Mutations in a nanobody designed against a Larkinella arboricola lipocalin-like protein

The target was a lipocalin-like protein from Larkinella arboricola, with the sequence: MRDIDFINRQYEVSYNIDSTKGMDSARIAGLLNAKTVLNFLEGGQGTVHTQWGMVSKDSSFNWKLQEDQLVINDQSYTVEKLFKGYKLKSDAEMLIFRQQP

The starting nanobody, numbered sequentially along its chain, was: QVQLQESGGGLVQPGGSLRLSCAASGDTWSILVIGWYRQSPGKQRELVATITRGGSTKHVYSVKGRFTISRENAKNAWYLQMNSLKPEDTGVYYCHARLIFFETSWGQGTQVTVSS

All structures and binding outcomes described here were computed, and none was measured.

The first variant, T52K, replaced a CDR2 threonine that hydrogen-bonded to the target's Asp18 and lay against Asp91 and Ala92. It was inferior by the score, and the starting design remained the parent. The complex could not be modelled reliably; despite the acidic surroundings, lysine may have been too long for this site.

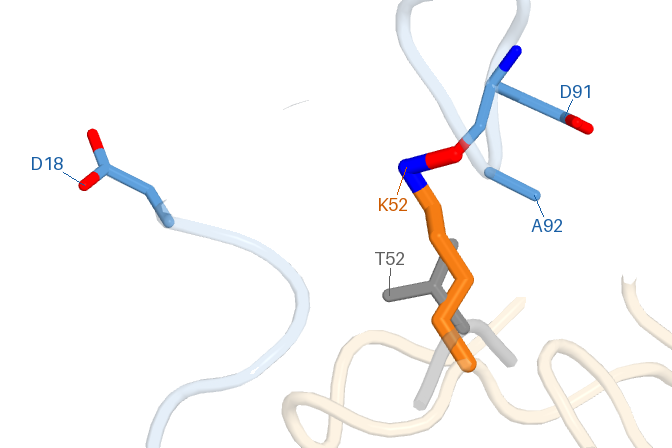
T52K is shown with target Asp18, Asp91 and Ala92, with the old side chain gray, the new one orange and target residues blue, as in all close-ups. Here and below, any dashes link polar atoms that lie close in one sampled model; a bond that most other predictions lack is treated as absent in the text.

R98L changed a CDR3 arginine resting against the target's Gln75. It was predicted to be tolerated, with no real gain, and was not kept. Leucine still touched Gln75, suggesting that this contact needed no positive charge, although CDR2 lost its hydrogen bonds to target Asp18.

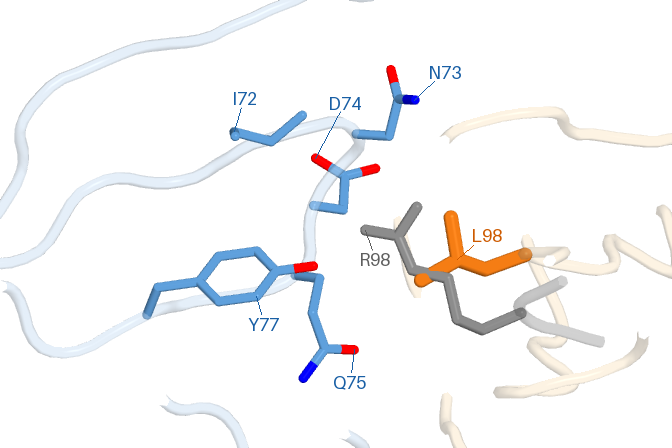
R98L is shown with target Asn73, Asp74 and Gln75.

In CDR3, I100Y replaced an isoleucine that only grazed the target's Leu31. The predicted effect was positive, and the variant became the parent. Tyrosine lay against target Tyr15, Met23 and Leu31 and hydrogen-bonded to the Ser19 backbone, while the binder's Phe102 gained contacts with Thr36 and Val48. Filling this hydrophobic space apparently outweighed losses elsewhere, including the bond from binder Thr52 to Asp18.

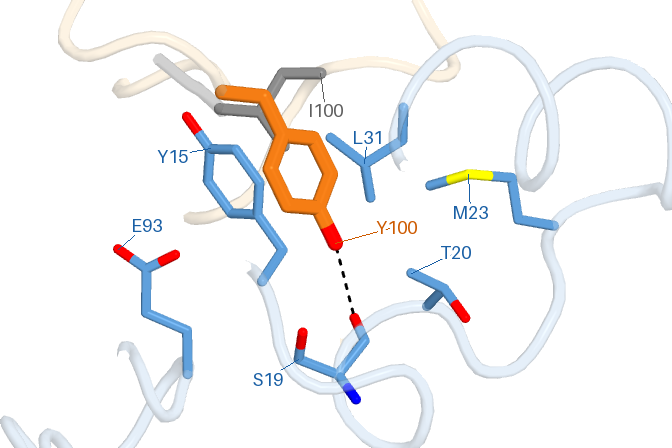
I100Y is shown with target Tyr15, Ser19, Met23 and Leu31.

S30L/F101Y combined two mutations. Ser30 in CDR1 had no consistent target contact, whereas Phe101 sat among the target's Tyr15, Leu31, Ala34, Thr50 and Trp52, with a backbone hydrogen bond to Tyr15. The pair was predicted to be advantageous and was carried forward. Leu30 likewise made no lasting contact, while Tyr101 kept the ring's contacts and added a hydrogen bond to Trp52. That bond was a plausible cause, but neither mutation was tested alone.

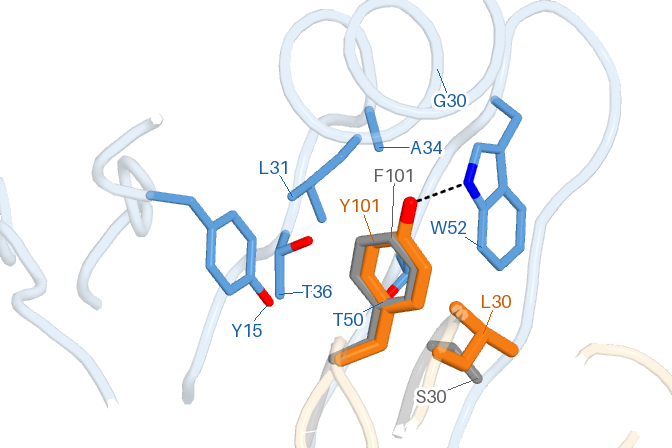
S30L/F101Y is shown with target Tyr15, Leu31, Thr50 and Trp52.

Y100P exchanged the tyrosine that touched target Tyr15, Met23 and Leu31 and bonded to Ser19. It was predicted to be severely damaging and was discarded. Proline reached only the target's Leu31 and Leu32, the nanobody shifted, and binder Tyr101 lost its bond to Trp52. Losing the aromatic ring and constraining the loop probably both contributed.

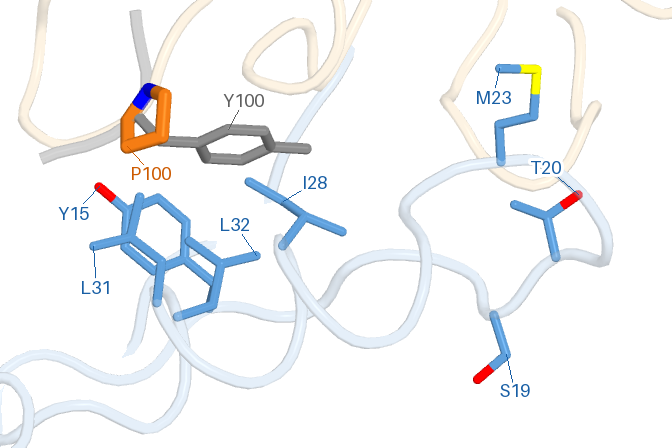
Y100P is shown with target Tyr15, Ser19, Met23, Leu31 and Leu32.

T52N returned to the threonine lying against target Asp91 and Ala92. The predicted effect was negative, so the parent stood. Asparagine hydrogen-bonded to the Asp91 backbone but gave up the packing, and binder Arg53 lost contact with Thr20. As with lysine, the result suggested that the compact threonine fitted better.

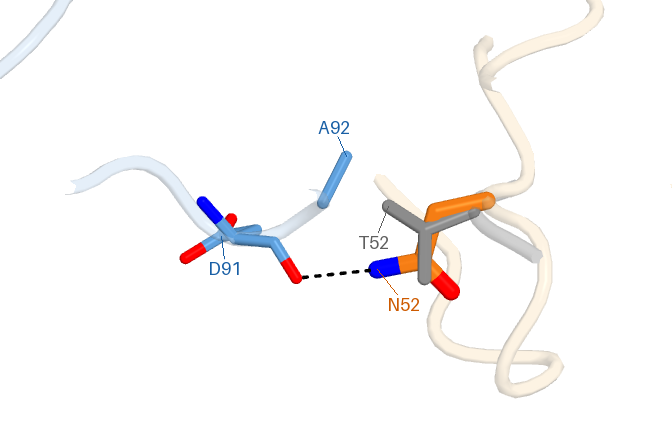
T52N is shown with target Asp91 and Ala92.

R53Q/F102L altered CDR2 and CDR3 together. Arg53 touched the target's Thr20 and bonded to the Lys21 backbone, and Phe102 occupied a pocket of target Val13, Thr36, Leu38, Ile72 and Leu95. The variant was far inferior by the score and was dropped. No dependable structure emerged, and either shortened side chain could have been responsible.

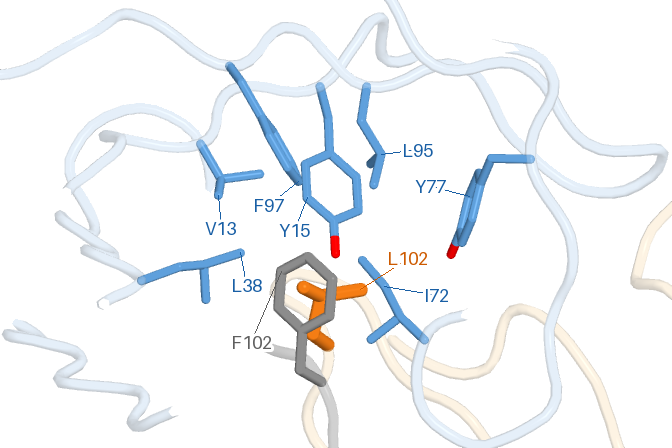
F102L is shown with target Val13, Leu38, Ile72 and Leu95.

R98N replaced the arginine, which in this parent both touched and hydrogen-bonded to target Gln75. It was predicted to be strongly advantageous and gave the new parent. Asparagine bonded instead to the target's Asn73 backbone, although binder Tyr101 lost its packing with Tyr15 and Ala34. Since leucine had brought no gain, the benefit probably came from a short polar side chain reaching the backbone, rather than simply from removing the charge.

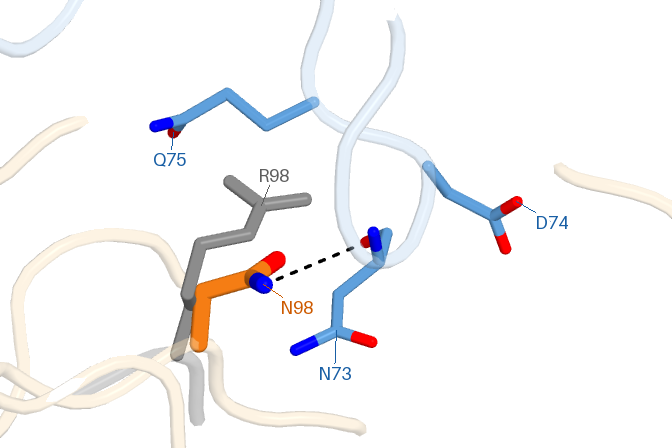
R98N is shown with target Asn73, Asp74 and Gln75.

In L32N/F102V, the CDR1 leucine had rested on target Ala92 and Glu93, and the phenylalanine had filled its pocket, now including Val48, while bonding through its backbone to Asn73. The predicted effect was strongly negative, and the pair was rejected. The binding mode was left uncertain, perhaps because two hydrophobic contacts were disrupted at once.

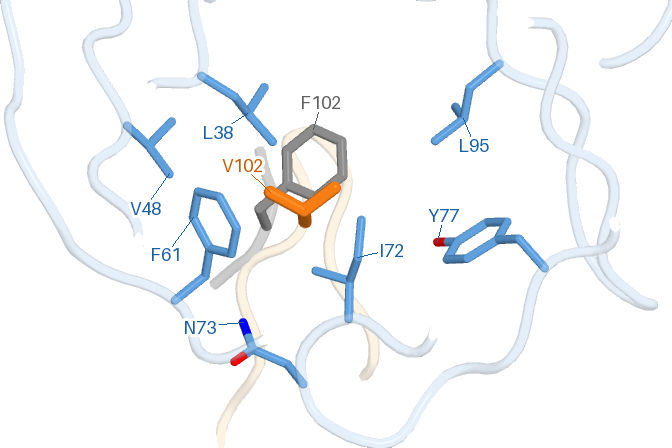
F102V is shown with target Leu38, Val48, Ile72 and Leu95.

S56H/F102N changed a CDR2 serine at the fringe of target Asp91, together with the same pocket phenylalanine. This variant was far inferior by the score and was set aside. Histidine made contact with Asp91, but Asn102 retained only target Leu38. A small amide in a hydrophobic pocket was the likelier cause, though its effect was not isolated.

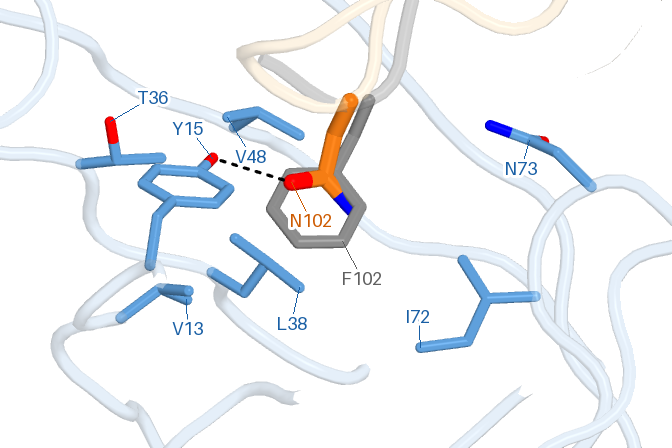
F102N is shown with target Val13, Thr36, Leu38, Val48 and Ile72.

Y101R replaced the tyrosine that lay against target Leu31, Thr50 and Trp52 and hydrogen-bonded to Trp52 and Tyr15. It was predicted to be damaging and was not adopted. Arginine kept the backbone bond to Tyr15 and the contacts with Leu31 and Thr50, but lost both interactions with Trp52. Binder Phe102 also left Thr36 and Val48 while gaining Phe97. A flexible, charged chain seemed a poor substitute for a ring here.

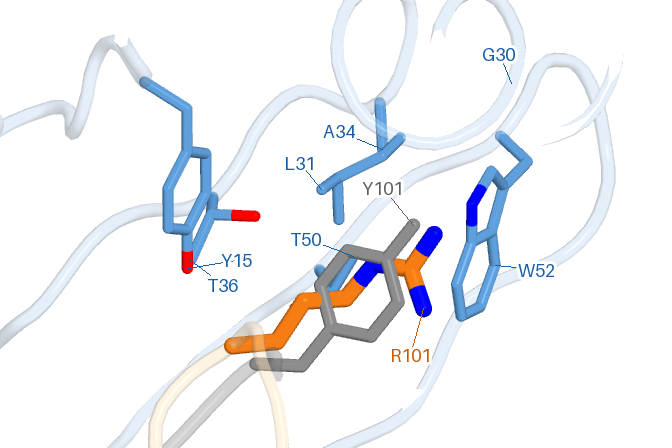
Y101R is shown with target Leu31, Thr50 and Trp52.

V33F changed a CDR1 valine that made only glancing contact with target Gln75 and Ala92. The predicted effect was strongly negative, and the parent was retained. Phenylalanine met Gln75, while binder Phe102 lost contact with Val48. These modest changes did not explain so large an effect.

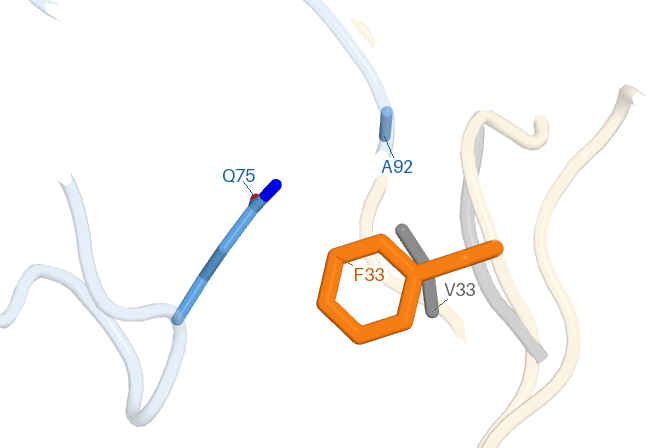
V33F is shown with target Gln75 and Ala92.

V33N put an amide in place of the same lightly engaged valine. It was predicted to be severely damaging and was discarded. Asparagine hydrogen-bonded to target Gln75, but binder Asn98 and Arg53 lost their bonds to Asn73 and Lys21, and binder Leu32 left Ala92. Together, the two substitutions suggested that valine helped to position the binding loops.

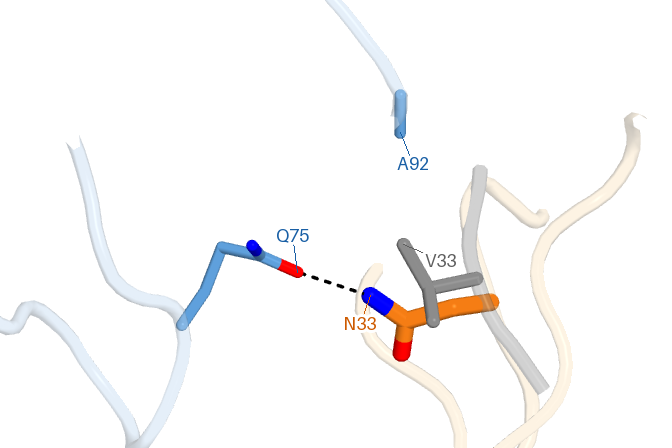
V33N is shown with target Gln75 and Ala92.

R53G/Y100F changed two residues that bonded to the target backbone: Arg53 to Lys21, beside Thr20, and Tyr100 to Ser19, beside Tyr15, Met23 and Leu31. The variant was far inferior by the score and was not kept. Glycine made no stable contact, and phenylalanine held only Tyr15 and Leu31. The binder had probably lost its grip on this target loop, but the two contributions could not be separated.

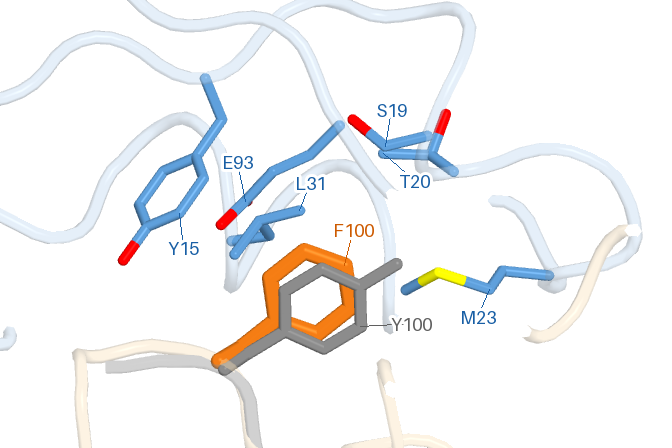
Y100F is shown with target Tyr15, Ser19, Met23 and Leu31.

Y100F/F102E removed the hydroxyl that bonded to target Ser19 and replaced the ring in the hydrophobic pocket. The predicted effect was strongly negative, leaving the parent unchanged. No credible complex was obtained. Burying a carboxylate would be costly, although the missing hydroxyl may also have mattered.

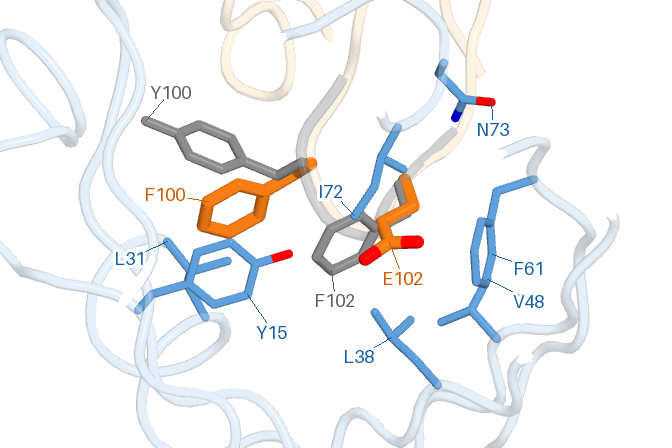
Y100F/F102E is laid onto the parent's pose, with target Tyr15, Leu31, Leu38, Val48 and Ile72.

F102V on its own replaced the residue contacting target Val13, Thr36, Leu38, Val48, Ile72, Leu95 and Asn73. It was inferior by the score and was rejected. Valine touched only Leu38 and Phe61 and lost the backbone bond to Asn73, suggesting that the pocket needed bulk as well as hydrophobicity. The penalty was smaller than for L32N/F102V, so L32N had probably added damage of its own.

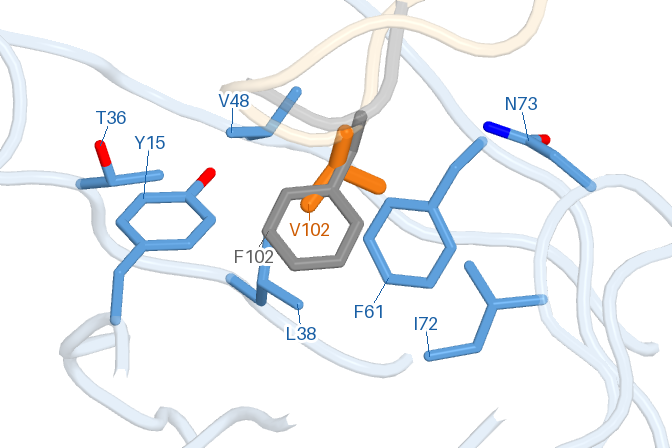
F102V is shown with target Leu38, Val48, Phe61 and Ile72.

The best design carried S30L/R98N/I100Y/F101Y and was far superior to the start by the score, with a confidently predicted interface. Its sequence was: QVQLQESGGGLVQPGGSLRLSCAASGDTWLILVIGWYRQSPGKQRELVATITRGGSTKHVYSVKGRFTISRENAKNAWYLQMNSLKPEDTGVYYCHANLYYFETSWGQGTQVTVSS

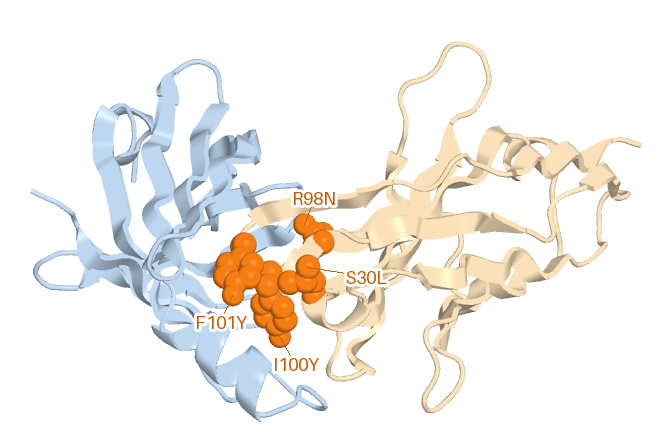
The final complex is shown with the target pale blue, the binder pale orange and the mutated side chains as orange spheres.

Against this target, the predictions favored three consecutive aromatic residues in CDR3: Tyr100 on the target's Tyr15, Met23 and Leu31 with a bond to Ser19, Tyr101 against Trp52, and Phe102 filling the pocket around Leu38, Ile72 and Leu95. They also favored a short amide at binder position 98 to bond to the target's Asn73 backbone, compact side chains at 33 and 52, and probably leucine at 32. Binder Arg53 seemed worth keeping, though it was changed only in pairs. Salt bridges from binder Lys58 to Asp91 and Glu103 to Lys57 persisted but were untested. The changes to avoid were proline at 100, arginine at 101, smaller or polar residues at 102, and larger residues at 33 or 52, even when these offered a new hydrogen bond.